The starting design was a 118-residue nanobody modelled against an acyl carrier protein from Actinomycetes.

Target: MIDEVERWILSAHPEIETLDPDVDLIEQRLIDSLRFVQFIVLLEKLCGSPIDVATLDIDSVRTLSAIQRTYFA

Starting nanobody: QVQLVQSGGGLVQAGGSLRLSCAASVRFSSILLMGWYRQAPGKQRELVADITRSGSIHYADSGKGRFTISRDNAKNTVYLQMNRLKPEDTAVYYCHALANYPSVEVAWGQGTQVTVSS

Here is the predicted structure of the unmutated complex.
């Protein structure tokens, strides 16, 4: 599941082969304003549960490690 | 909800300069990423420049070396200084922000026309 998230992020970044699981996805512009909603929809699909953006802790989605811990543990 | 209010823009001769402004309704501590996209007729919206909460700045190649993004934390405002403008810079420029206040939200400004005549 986390490998699918990584592939999706990198689909817009063909110059990058893999991501350090602790890289900040927002600071590095790997996820930006255009892709953010699609990213949340992807996470909901893969984890099988809705994600309520009203209560979302943004730090839970800032790195691949945090995503794996929060949604795919 | 986060509101972004844009100002600036207009018609300018090639080689000229314009400064765009975008004021946010929330403090920059609540904004993770803020900056500018543009959309020319018949084209997709493309990044121009942005700045993160930490102050990290990124420029797209099209304006690199001619455009400067900056922010005024006291006014919750980002600026885009555009120098040596070309007709190819003609587009609607949209301010954007990825924010968390009180919820995670993507906000867009209303758009500002920039027209560069030859």

Numbering runs sequentially along each chain, without an antibody scheme. The structures and binding effects here are computed predictions, however plausible, and none was measured.

The nanobody's CDR2 sat against target E27 and R29, with a salt bridge from its D50 to R29. CDR1 and CDR3 covered a hydrophobic patch formed by target I26, F36, L56 and I58, while framework Y37 and W108 met target D32, S33 and L34. Every mutation below was made in the nanobody, and each design was compared with its parent, the best design up to that point.

## Design 1: A97G

A97G, in CDR3, was predicted to impair binding. Alanine and glycine both only grazed target S33, so contacts do not explain this. Glycine may have loosened the base of the loop.

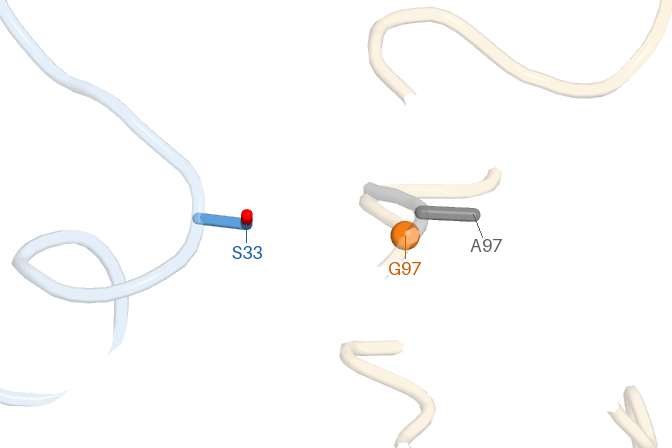
A97G beside target S33, with the old side chain gray, the new one orange and target residues blue. These views use one predicted model apiece and draw its polar contacts as dashes; the description keeps to bonds found in a majority of the models.

## Design 2: S103G

With S103G, further along CDR3, the modelled interface improved. Serine had rested against target A54, whereas glycine made a backbone-to-backbone hydrogen bond with it. Nanobody V104 formed a similar bond with target V53, and N100 reached the side chain and backbone of target I58, although L32 lost target I26. Removing the side chain probably let the two loops fit more closely. This became the parent.

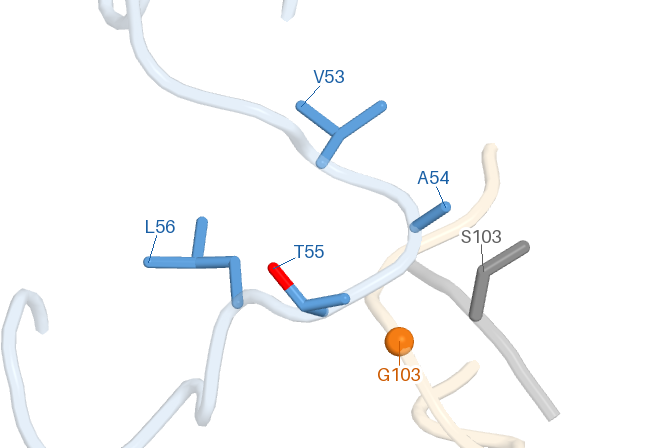
S103G with target V53, A54, T55 and L56.

## Design 3: I57T

I57T, in CDR2, left predicted binding essentially unchanged. Neither residue did more than brush target R29. Nanobody H58 gained contact with that arginine while D50 lost its backbone hydrogen bond to it. The parent stayed.

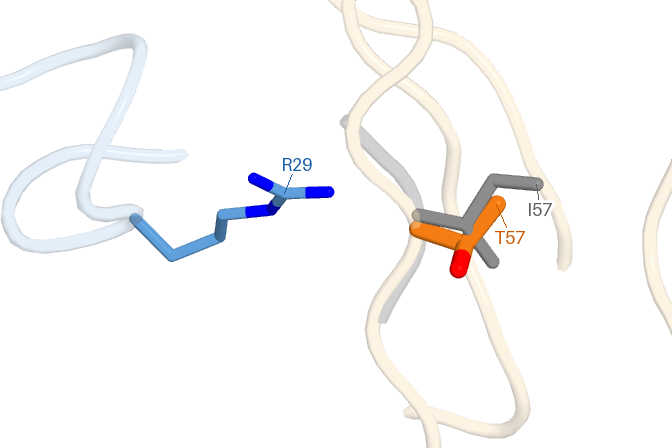
I57T near target R29.

## Design 4: H58K

The CDR2 mutation H58K was predicted to improve binding. Histidine had little contact with target R29 in the parent, but lysine lay against it, and nanobody L33 now did too. Since lysine and arginine are both positive, the benefit more likely came from fitting a long, flexible chain than from charge. K58 was carried forward.

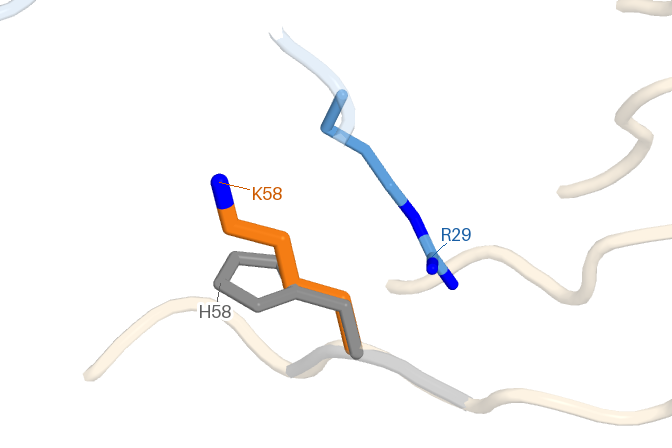
H58K with target R29.

## Design 5: S54N+L98W

S54N+L98W, in CDR2 and CDR3, was predicted to bind worse. Asparagine kept serine's hydrogen bond to target E27 and added contact there. Tryptophan extended beyond leucine's partners, target I26 and F36, to I31, D32 and S33. However, nanobody L33 lost target R29 and D32, and Y37 lost its hydrogen bond to D32. The large ring may have crowded its neighbours, though neither mutation was tested alone.

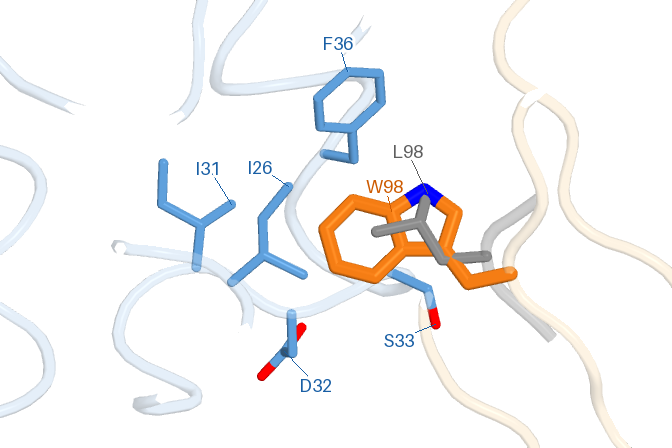
L98W among target I26, I31, D32, S33 and F36.

## Design 6: S56N

Predicted binding held level with S56N in CDR2. Asparagine reproduced serine's side-chain and backbone hydrogen bonds to target R29, suggesting that either small polar residue could do the job. Serine was retained.

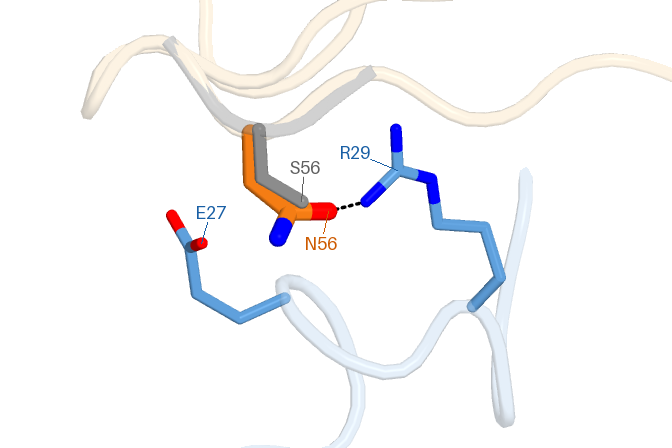
S56N with target E27 and R29.

## Design 7: N100H

N100H, in CDR3, made no appreciable difference to the modelled interface. Like asparagine, histidine lay against target I58 and hydrogen-bonded to its backbone. Its added contact with target D57 brought no evident benefit, and the parent stayed.

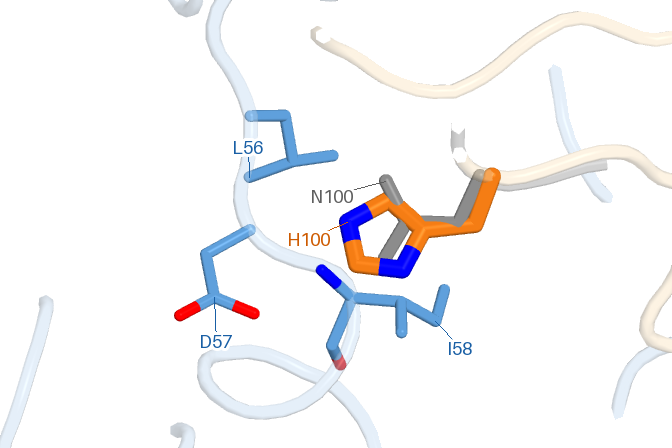
N100H with target L56, D57 and I58.

## Design 8: G103F

The modelled interface deteriorated with G103F in CDR3. Phenylalanine leaned on target A54 in place of glycine's backbone hydrogen bond. Nanobody N100 lost target I58, and V104 lost its bond to target V53. This undid the contacts gained in design 2, supporting the idea that a side chain here holds the loops apart.

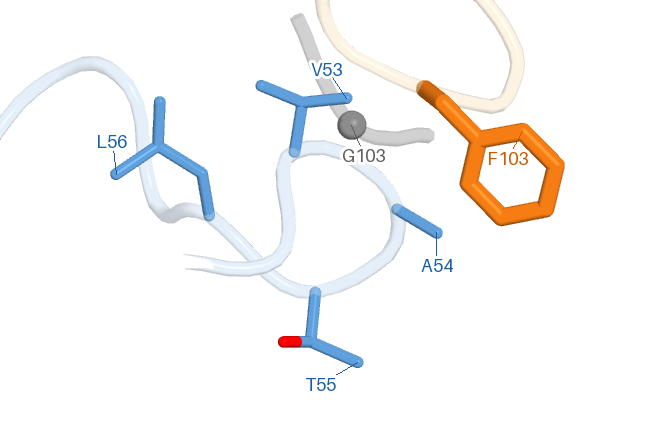
G103F with target V53, A54, T55 and L56.

## Design 9: L32H

L32H, in CDR1, was predicted to bind better. Histidine preserved leucine's contact with target I58 and added a hydrogen bond to target R62. Nanobody L98 also reached target I58, and nanobody R53 no longer sat close to the like-charged R62. A ring with polar nitrogens plausibly suits this boundary between hydrophobic and charged surface. This became the parent.

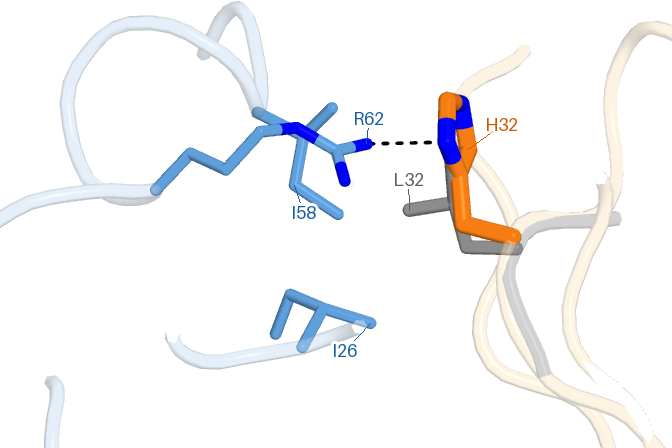
L32H with target I26, I58 and R62.

## Design 10: T52Q+S54R

T52Q+S54R, both in CDR2, was predicted to impair binding severely. Threonine and serine had each hydrogen-bonded to target E27. Glutamine still touched target E27 and R29 but bonded to the backbone of I26 instead, while arginine only skimmed target D24 and E27, forming no salt bridge. Nanobody D50 also lost its backbone bond to target R29. Losing the hydroxyls around E27 is a likely cause, but the mutations' shares cannot be separated.

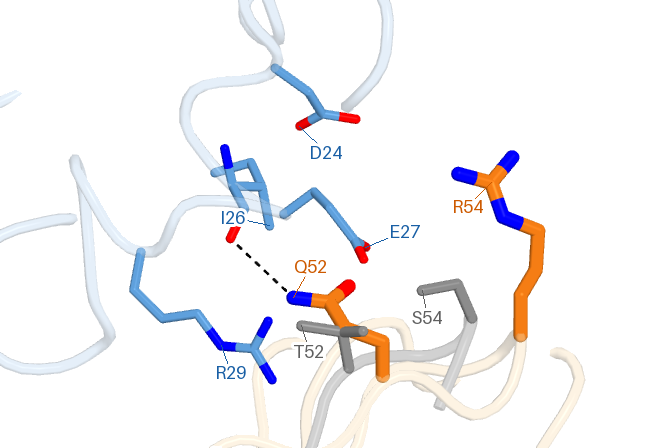
T52Q+S54R with target D24, I26, E27 and R29.

## Design 11: T52F

With T52F in CDR2, the modelled interface deteriorated sharply. Phenylalanine still touched target E27 and R29 but could not supply threonine's hydrogen bond. Nanobody Y37 switched its hydrogen bond from target D32 to R29, which L47 now also touched. Nanobody L33 lost target D32, and D50 lost its backbone bond to R29. The bulk apparently rearranged the surrounding polar network.

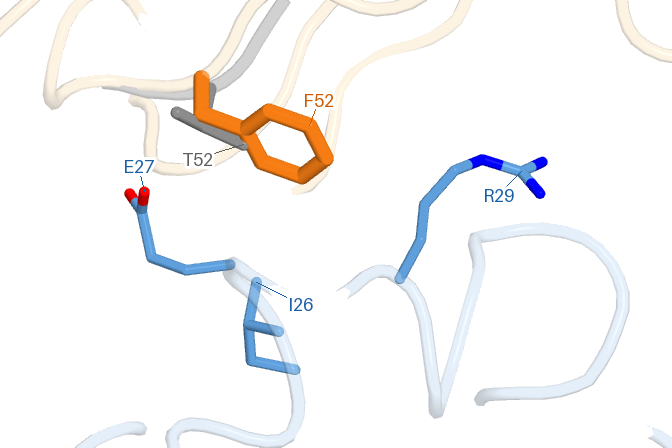
T52F with target I26, E27 and R29.

## Design 12: I51L

The CDR2 mutation I51L was neutral for predicted binding. Both isomers had only marginal contact with target R29, and the parent stayed.

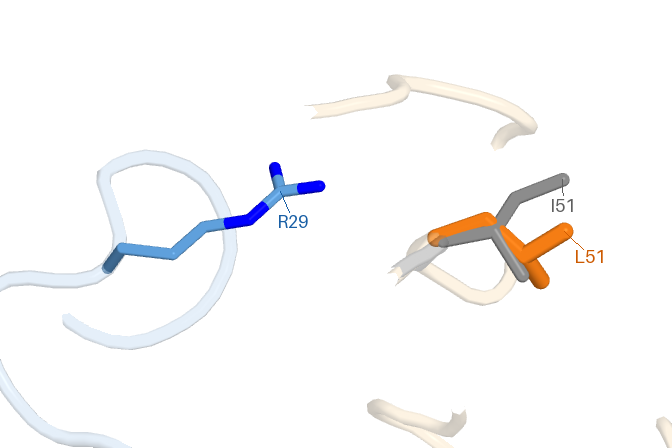
I51L near target R29.

## Design 13: T52R

T52R, in CDR2, was predicted to bind far worse. No reliable bound arrangement emerged, so arginine's contacts are unknown. Its charge might seem suited to target E27, but threonine had also touched the positive R29. Together with the glutamine and phenylalanine designs, this suggests a site with room only for a short side chain.

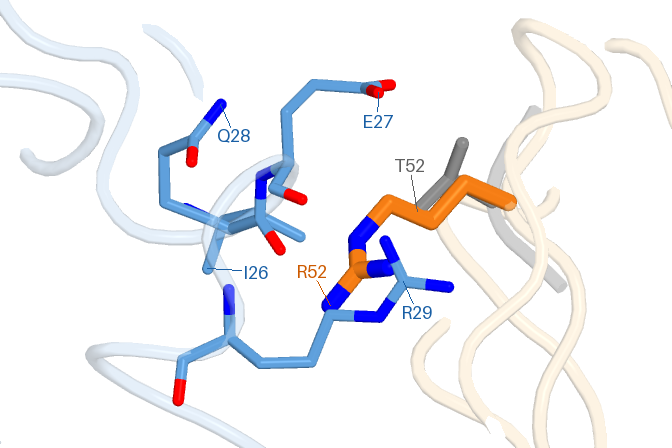
T52R laid onto the parent's pose, with target I26, E27, Q28 and R29.

## Design 14: I51R+P102V

I51R+P102V, in CDR2 and CDR3, left the modelled interface about as good as before. Arginine, like isoleucine, scarcely met target R29. Proline had grazed target A54 and L56, and valine grazed only A54. Neither mutation was kept.

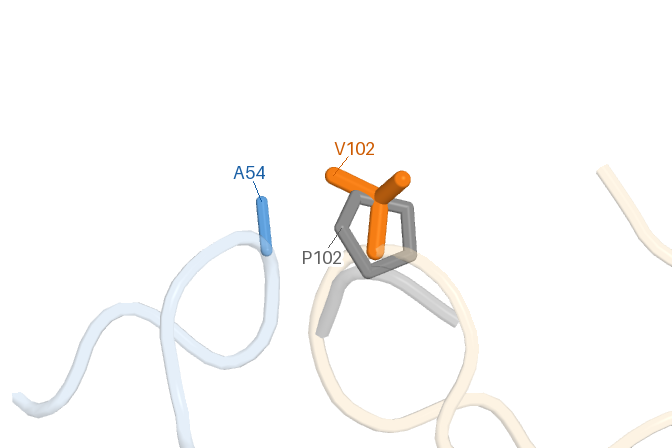
P102V near target A54.

## Design 15: L33F+K58R

L33F+K58R, in CDR1 and CDR2, was predicted to impair binding. Phenylalanine added target I26 to leucine's contacts with R29 and D32. Arginine lay against target R29 as lysine had, but now brought the like charges close, and nanobody R53 again approached target R62. Nanobody L98 lost target I58, and D50 lost its backbone bond to R29. Repulsion, crowding or both may have outweighed the added contacts.

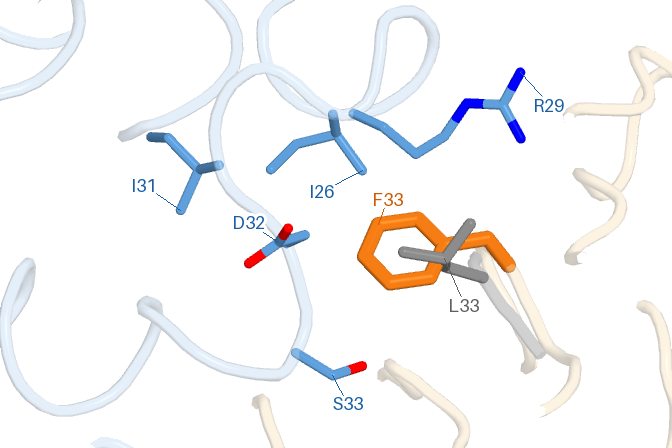
L33F with target I26, R29, I31, D32 and S33.

## Design 16: F28L+P102G

F28L+P102G, in CDR1 and CDR3, improved the modelled interface. Position 28 had no stable target contact with either residue. Glycine brushed target A54 and T55 where proline had brushed A54 and L56, and nanobody G103 lost its backbone bond to A54. These contacts do not account for the gain. A change in loop shape is possible, but neither mutation can be credited alone. Both were carried forward.

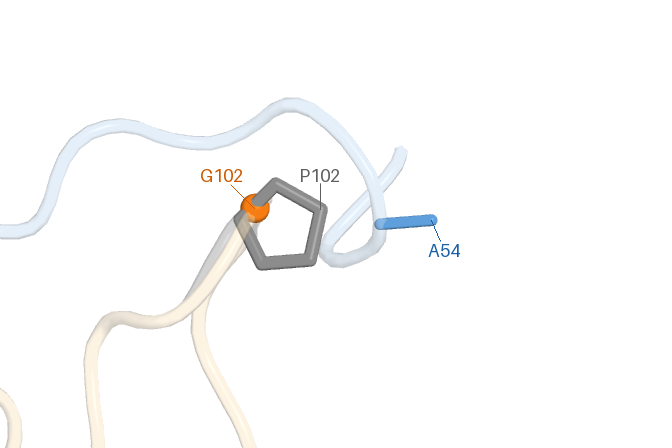
P102G near target A54.

## Design 17: K58H+G103T

K58H+G103T, in CDR2 and CDR3, was predicted to bind worse. Histidine largely gave up lysine's contact with target R29, which nanobody L33 also lost. Threonine hydrogen-bonded to the backbone of target V53 and A54, which glycine had only skimmed, but nanobody N100 lost its bonds to the backbone of target L56 and I58. Both changes ran against earlier gains, so either could have contributed.

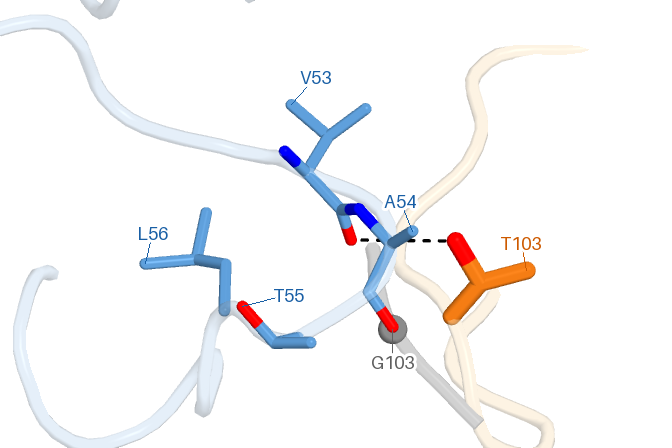
G103T with target V53, A54, T55 and L56.

## What the target wants

Design 16 was the best overall, carrying F28L+L32H+H58K+P102G+S103G. It was predicted to bind far better than the starting nanobody, with a confidently modelled interface.

Final nanobody: QVQLVQSGGGLVQAGGSLRLSCAASVRLSSIHLMGWYRQAPGKQRELVADITRSGSIKYADSGKGRFTISRDNAKNTVYLQMNRLKPEDTAVYYCHALANYGGVEVAWGQGTQVTVSS

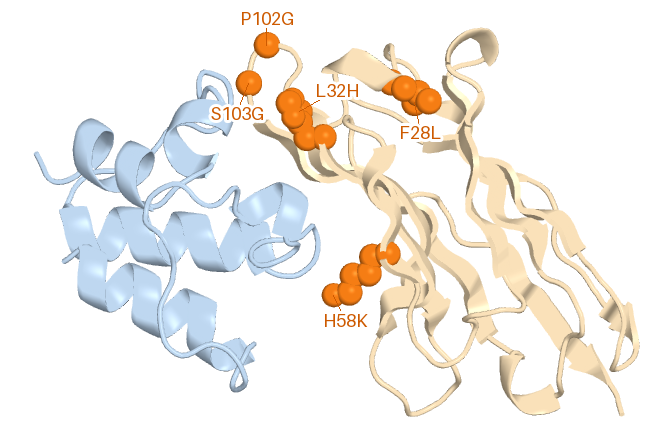
The final complex, with the target pale blue, the nanobody pale orange and side chains that differ from the start as orange spheres.

Around target E27 and R29, the predictions favor short polar side chains: nanobody T52 and S54 for E27, and D50 with serine or asparagine at 56 for R29. Lysine at 58 fared better than histidine. Nanobody positions 51 and 57 hardly engaged the target and tolerated the substitutions tried.

Over target I26, F36, L56 and I58, the favored design used aliphatic L98, V104 and V106, with H32 reaching target R62 at the edge. Nanobody L33, Y37, H96 and W108 covered target D32, S33 and L34, although the last three were never varied. Against the target's V53 to D57 loop, the predictions favor glycine at nanobody 103 and a hydrogen-bonding asparagine or histidine at 100.

Above all, they argue against bulk at nanobody 52, and also against a side chain at 103 or glycine at 97. Aromatics at 33 and 98 and arginine at 58 deserve caution, though each appeared only in a double mutant. Extra contacts were a poor guide when they came at the cost of existing hydrogen bonds.